A nanobody against a bacterial DUF4258 domain-containing protein

The surface this nanobody covers on a bacterial DUF4258 domain-containing protein spans a polar stretch of helix, strands bearing both hydrophobic and charged side chains, and a loop with adjacent leucine and valine residues. All the structures are computational predictions, and every outcome is calculated from their interfaces rather than measured.

Target sequence: MYSAVLQRVRQKVRAGIYHLTQHAIEEMNHDDFFVEDLEHGIFSGKITERQKDLVTGEWKYVIIGNSTQKHKQIGVVLKEKHNVIIITVFWKVSK

Starting nanobody: QVQLVESGGGLVQAGGSLRLSCAASGFTSSSDFMAWFRRAPGKEREFVAYIDDYGDFTEYTDSVKGRFTISRDHAKNTVSLQMNSLRPEDTAVYYCAKVIYRRADETLYWGQGTRVTVSA

A model of the two together, with the target as the first chain:
Amino acid sequence: MYSAVLQRVRQKVRAGIYHLTQHAIEEMNHDDFFVEDLEHGIFSGKITERQKDLVTGEWKYVIIGNSTQKHKQIGVVLKEKHNVIIITVFWKVSK
Amino acid sequence: QVQLVESGGGLVQAGGSLRLSCAASGFTSSSDFMAWFRRAPGKEREFVAYIDDYGDFTEYTDSVKGRFTISRDHAKNTVSLQMNSLRPEDTAVYYCAKVIYRRADETLYWGQGTRVTVSA
């Protein structure tokens, strides 16, 4: 589900047409994420849910994907606009 | 504890301008979004504009594009809304909001609002 959105997001990320919010950057630094981990998660993952942004009413998408570490998945919350806006990034530790 | 205090509302004639301000305090996070909403009489609260911590991203509802400008002074912990070319339909109580994103969740904190009345 959401395959068209995911395809567009991947195309934009491959082209470098995305922006990390300061919040996402701070989360990446705190949890020792690299941009490579973020990109791998987006290219290997699936959109697991769609949430309405409480501010704008626009859709946010949650991607759960693989990391370069075998025991962890990465969670990414983003919006697709002109470019992709990365809002949050986090490790998904279970399973 | 997050606290948000709006100011700058008032009565203005159509075509006029107002500048709203919101002072924020109690932040422990360095990267959050701030927003303006409004509630017109008899209507639900609606999004007006939002801005990220450093001003890299701004968004506006269509009806205010080109007339309203959101801005932020990071050093003063303030967010402002410059409202130009005001119309009677802009009459509302305007609310400042802080948006905190955590993983796949979000939480909004609200100010008490400042009233704007635009007379014909």

Numbering is sequential along each chain, not by an antibody scheme. Each design is compared with the parent sequence, the best one so far.

Glu106Met, in the binder's CDR3, leaves the ranking about the same. Glutamate forms a salt bridge with target Lys60 and a hydrogen bond to the Leu54 backbone, but lies near the like charge of target Asp53. Methionine simply rests against target Asp53, Leu54 and Val55, so relief from repulsion may offset the lost polar bonds.

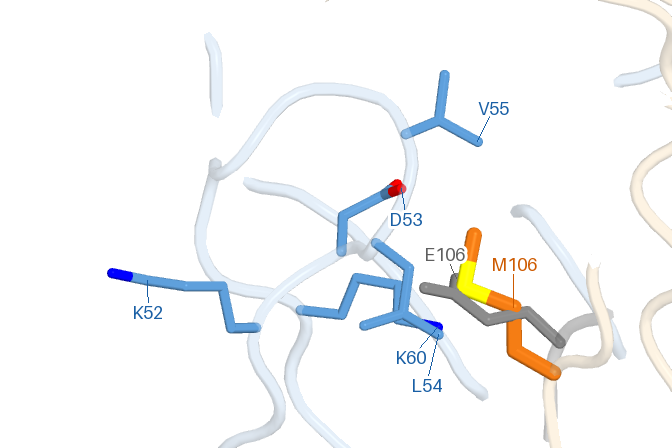
Glu106Met, with the old side chain gray, the new one orange, and target residues including Asp53, Leu54 and Lys60 blue. These views use one predicted model apiece and draw its polar contacts as dashes; a bond that most other predictions lack is treated as absent in the text.

Tyr101Thr, also in CDR3, gives a predicted loss. Tyrosine lies against target His23, Ile87 and Thr88 and hydrogen-bonds to target Asp53. Threonine is probably too short to span these residues, although the variant cannot be placed reliably.

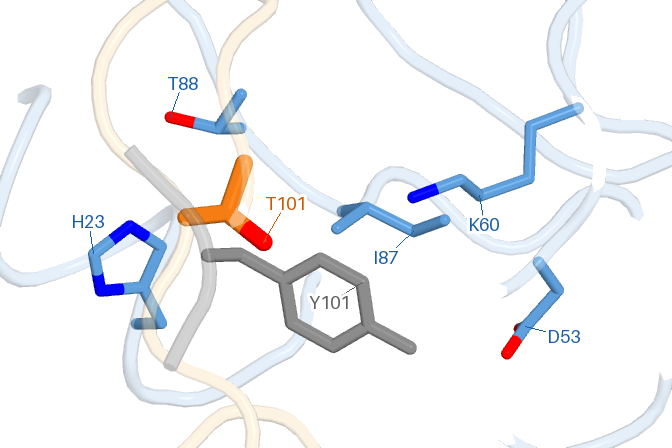
Tyr101Thr beside target His23, Asp53, Ile87 and Thr88.

The CDR1 substitution Ala35Phe ranks worse. Alanine only grazes target Val55, and with phenylalanine the binding geometry becomes uncertain. There may be no room here for an aromatic ring.

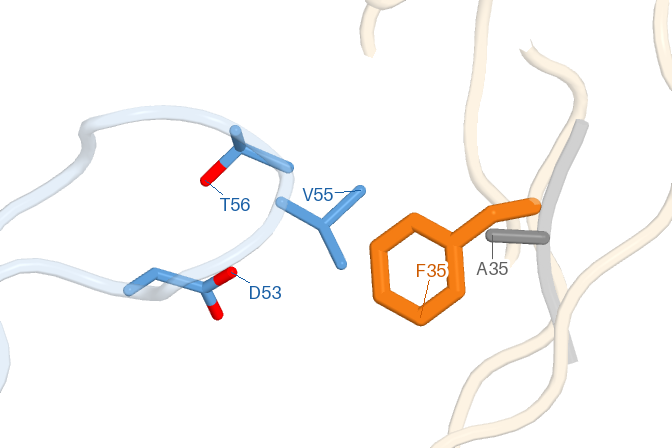
Ala35Phe near target Asp53, Val55 and Thr56.

With Ala104Leu in CDR3, predicted affinity hardly changes. Leucine keeps the main-chain hydrogen bond to target Gln51 and adds contact with target Val62 and Phe90. However, binder Tyr101 and Arg103 lose their main-chain bonds to target His23 and Thr88, perhaps cancelling the benefit.

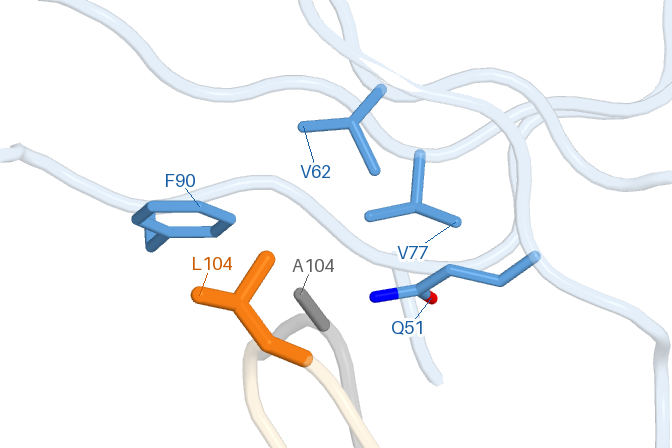
Ala104Leu with target Gln51, Val62 and Phe90.

Glu106Gln produces a large predicted gain. Glutamine gives up the salt bridge to target Lys60 but keeps the bond to the Leu54 backbone and adds one to target Asp53. A neutral amide of similar size apparently turns repulsion into attraction. Elsewhere, packing improves at target Ile87 and Phe90, and binder Tyr101 bonds to target Lys60, while binder Tyr50, Tyr101 and Arg103 each lose a hydrogen bond. This design becomes the parent sequence.

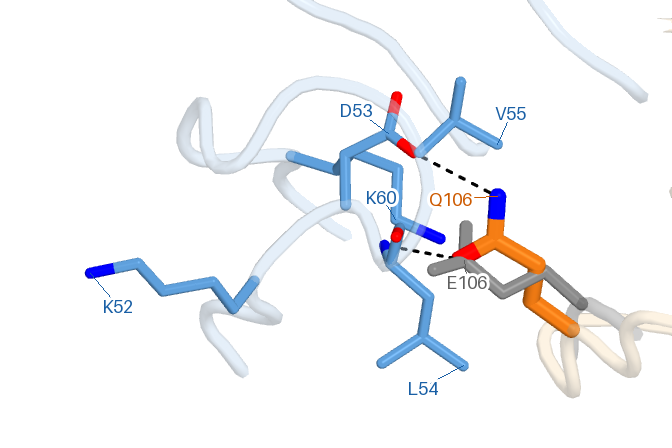
Glu106Gln beside target Asp53, Leu54 and Lys60.

Asp52Ser, in CDR2, ranks level with the parent sequence. Aspartate touches target Gln22 and bonds to its backbone, whereas serine makes no persistent contact. New hydrogen bonds from binder Asp53 and Asp56 to target His23 and His19 may compensate.

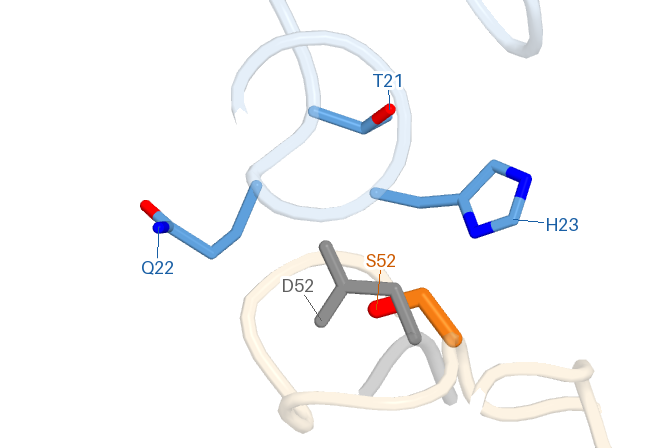
Asp52Ser near target Thr21, Gln22 and His23.

Ala104Gly is expected to reduce affinity sharply. In the parent sequence, alanine sits against target Val62 and Phe90 while its backbone bonds to target Gln51. The glycine variant has no dependable placement, plausibly because losing the methyl group both removes packing and loosens CDR3.

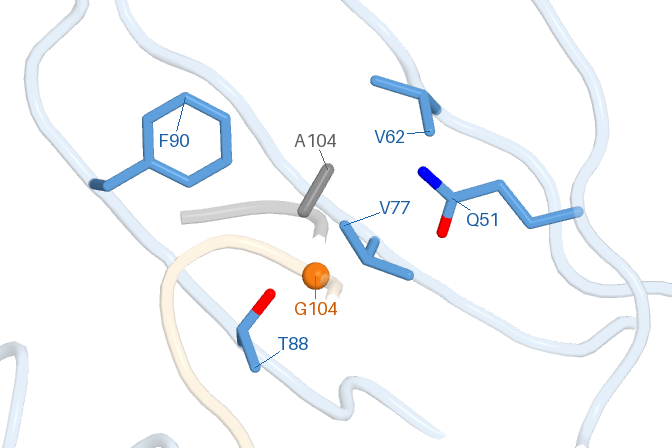
Ala104Gly with target Gln51, Val62 and Phe90.

Gln106Tyr ranks far worse. Glutamine bonds to target Asp53 and the Leu54 backbone, an arrangement that a bulky, rigid ring probably cannot reproduce. The modelled complex is too uncertain to assign contacts to the tyrosine.

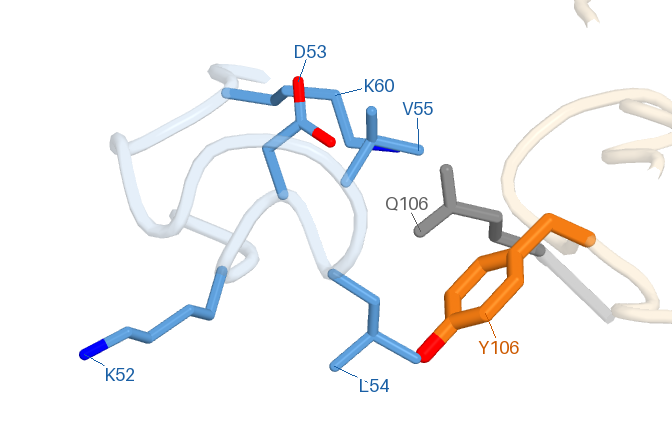
Gln106Tyr beside target Asp53, Leu54 and Lys60.

Combining Asp53Gly and Asp56Ser in the binder's CDR2 has little predicted effect. Glycine removes a negative charge near target Glu26 but gives up most contact with target Gln22. Residue 56, previously just brushing target His19 and Gln22, now bonds to His19 through its main chain. These changes may balance out.

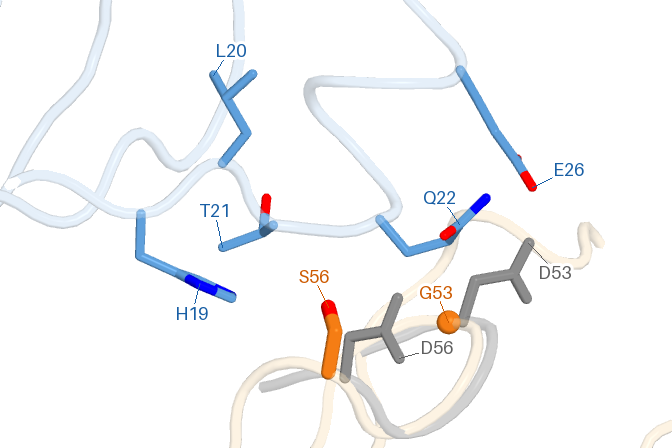
Asp53Gly and Asp56Ser near target His19, Gln22 and Glu26.

With Val99Met in CDR3, the modelled interaction gets much weaker. Both side chains touch target Val55, but their neighbours rearrange: binder Leu108 loses Val55 as Ala35 gains it, and binder Gln106 exchanges its bond to target Asp53 for one to the Lys52 backbone. The longer methionine seems to disturb a close fit around the target loop.

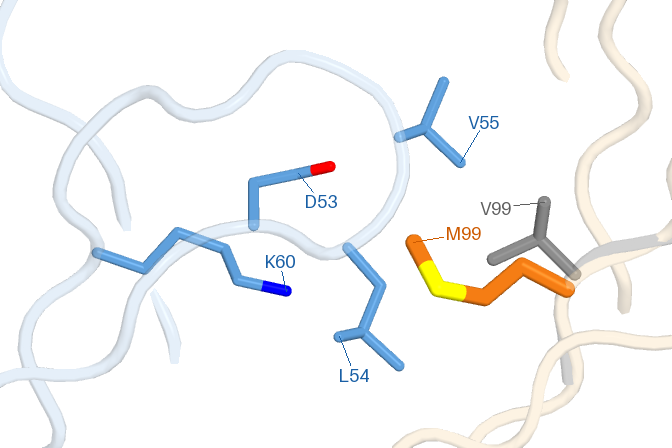
Val99Met beside target Asp53, Leu54 and Val55.

Phe57Tyr in CDR2, together with Leu108His in CDR3, brings a large predicted loss. Phenylalanine covers target His19, Thr21 and Ile85, and leucine covers target Leu54 and Val55. No reliable complex emerges for the variant. A polar histidine may suit the hydrophobic loop poorly, but this design cannot separate the two substitutions.

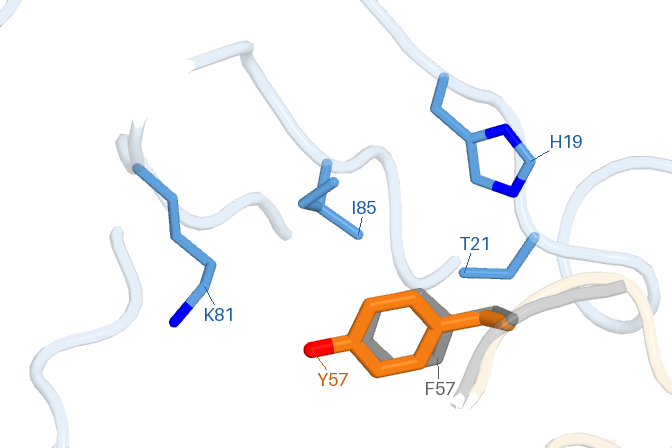
Phe57Tyr, laid onto the parent's pose, near target His19, Thr21 and Ile85.

Gln106Thr is expected to reduce affinity. Threonine still touches target Leu54 and bonds to target Lys60, but lacks glutamine's bonds to target Asp53 and the Leu54 backbone. Several surrounding contacts also revert to the starting pattern. Neutral polarity alone appears insufficient without the amide's reach.

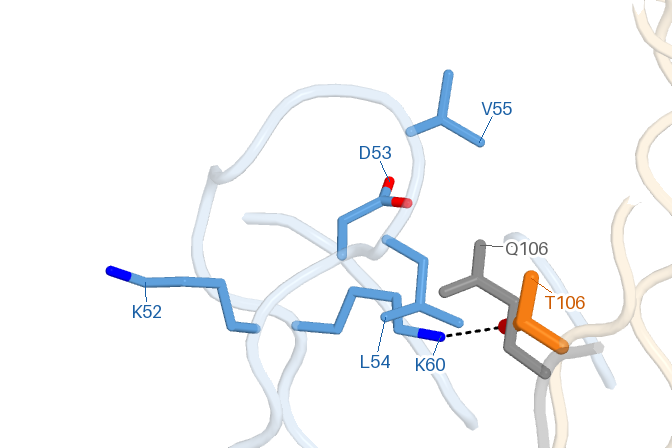
Gln106Thr beside target Asp53, Leu54 and Lys60.

The design pairing Ser31Asn in CDR1 with Leu108Lys ranks far worse. Serine hydrogen-bonds to target His23 and touches Glu26, while leucine meets target Leu54 and Val55. The new contacts cannot be established with confidence. A charge against that hydrophobic pair could be costly, though either substitution may be responsible.

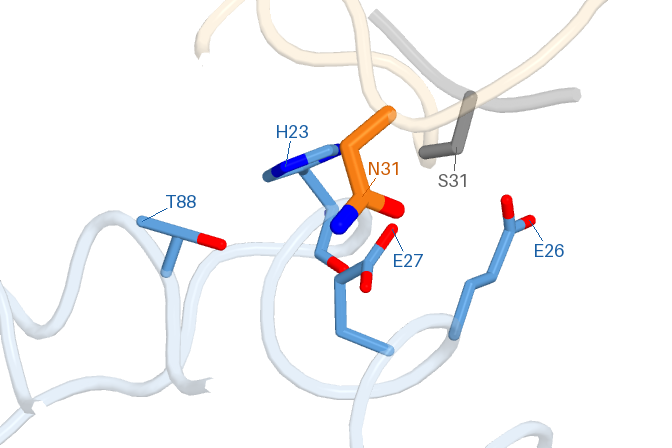
Ser31Asn, laid onto the parent's pose, near target His23, Glu26 and Glu27.

Ser31Asp makes no appreciable difference to the ranking. The main-chain bond to target His23 survives, while the side-chain bond and the contact with target Glu26 disappear, and the new carboxylate lies near target Glu27. These contacts do not readily explain the tolerance.

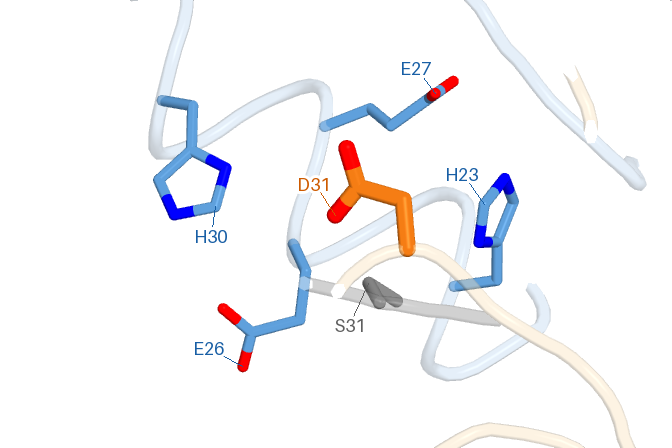
Ser31Asp with target His23, Glu26 and Glu27.

Tyr54Ser in CDR2 and Arg103Gly in CDR3 together leave predicted affinity essentially unchanged. Serine keeps tyrosine's contact with target Gln22 but not Glu26. Glycine loses arginine's bond to the target Trp91 backbone and most of its contact with Phe90. Neither large side chain seems essential.

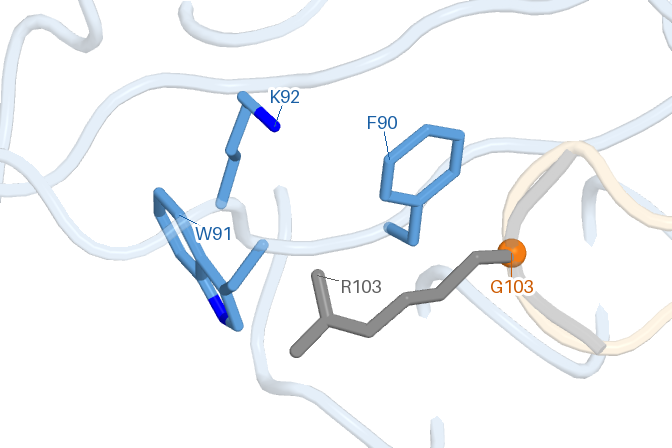
Arg103Gly near target Phe90, Trp91 and Lys92.

When Phe57Tyr accompanies Arg103Gly, the modelled interaction gets stronger. Tyrosine loses contact with target His19 but stays against Thr21 and Ile85 and adds a hydrogen bond to target Lys79. Gly103 only skims target Val77, Thr88 and Phe90, and binder Asp52 gains contact with target Thr21. The added hydroxyl is a plausible contributor, though neither substitution is tested alone. Both enter the parent sequence.

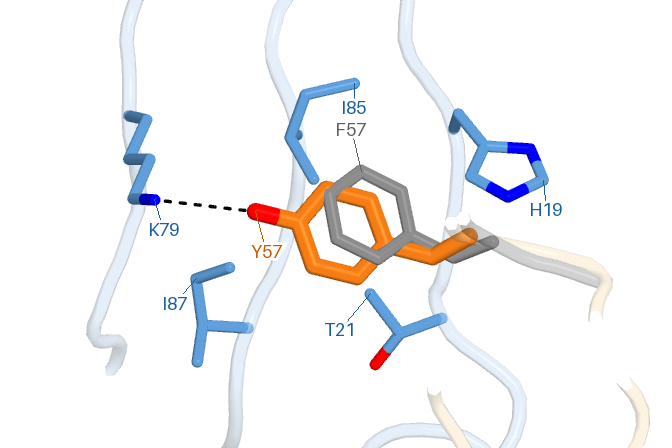
Phe57Tyr beside target Thr21, Lys79 and Ile85.

Asp56Ser on its own yields a predicted gain and is kept. Both residues bond to target His19 through the main chain, and the only new contact is between binder Ser31 and target His23. So small a change does not clearly explain the result. The earlier neutral outcome with this substitution involves both Asp53Gly and a different parent sequence.

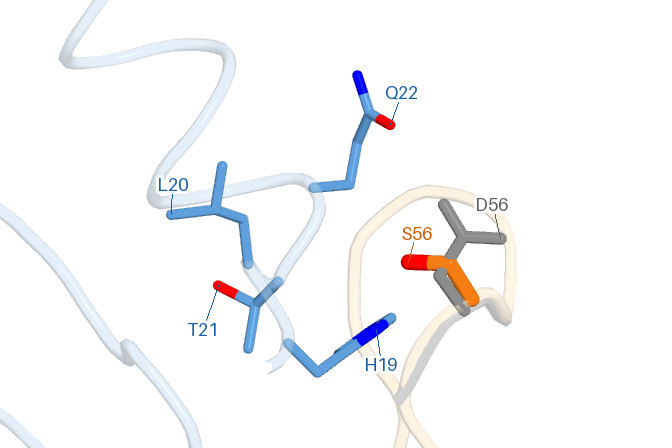
Asp56Ser near target His19, Thr21 and Gln22.

The best design carries Asp56Ser, Phe57Tyr, Arg103Gly and Glu106Gln. It ranks far better than the starting nanobody, and its interface is predicted with confidence.

Final sequence: QVQLVESGGGLVQAGGSLRLSCAASGFTSSSDFMAWFRRAPGKEREFVAYIDDYGSYTEYTDSVKGRFTISRDHAKNTVSLQMNSLRPEDTAVYYCAKVIYRGADQTLYWGQGTRVTVSA

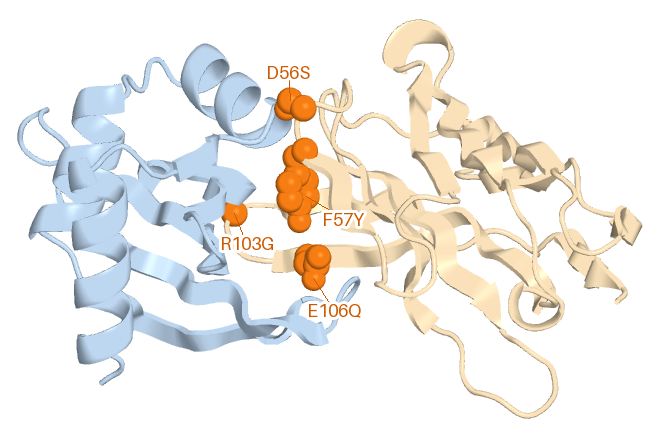
The final complex, with the target pale blue, the binder pale orange and the substituted side chains as orange spheres.

The predictions favor a binder that fits closely around target Leu54 and Val55 and offers a hydrogen-bond donor to neighbouring Asp53. Glutamine at binder position 106 does this best, outranking glutamate, threonine and tyrosine, while methionine only matches glutamate. Binder Val99 and Leu108, with framework Phe37, Phe47 and Tyr50, supply the hydrophobic surroundings. Against the target strands, the preferred binder residues are an aromatic Tyr101 and at least a methyl group at position 104. Tyr57, within reach of target Lys79, is favored in combination with Gly103, and Ser56 improves on that background.

Binder positions 52, 53 and 54 tolerate the smaller residues tried, in the combinations tested. The predictions argue against extra bulk at positions 35 and 99, shortening the side chains at 101 and 104, and the paired substitutions that put a polar or charged residue at 108.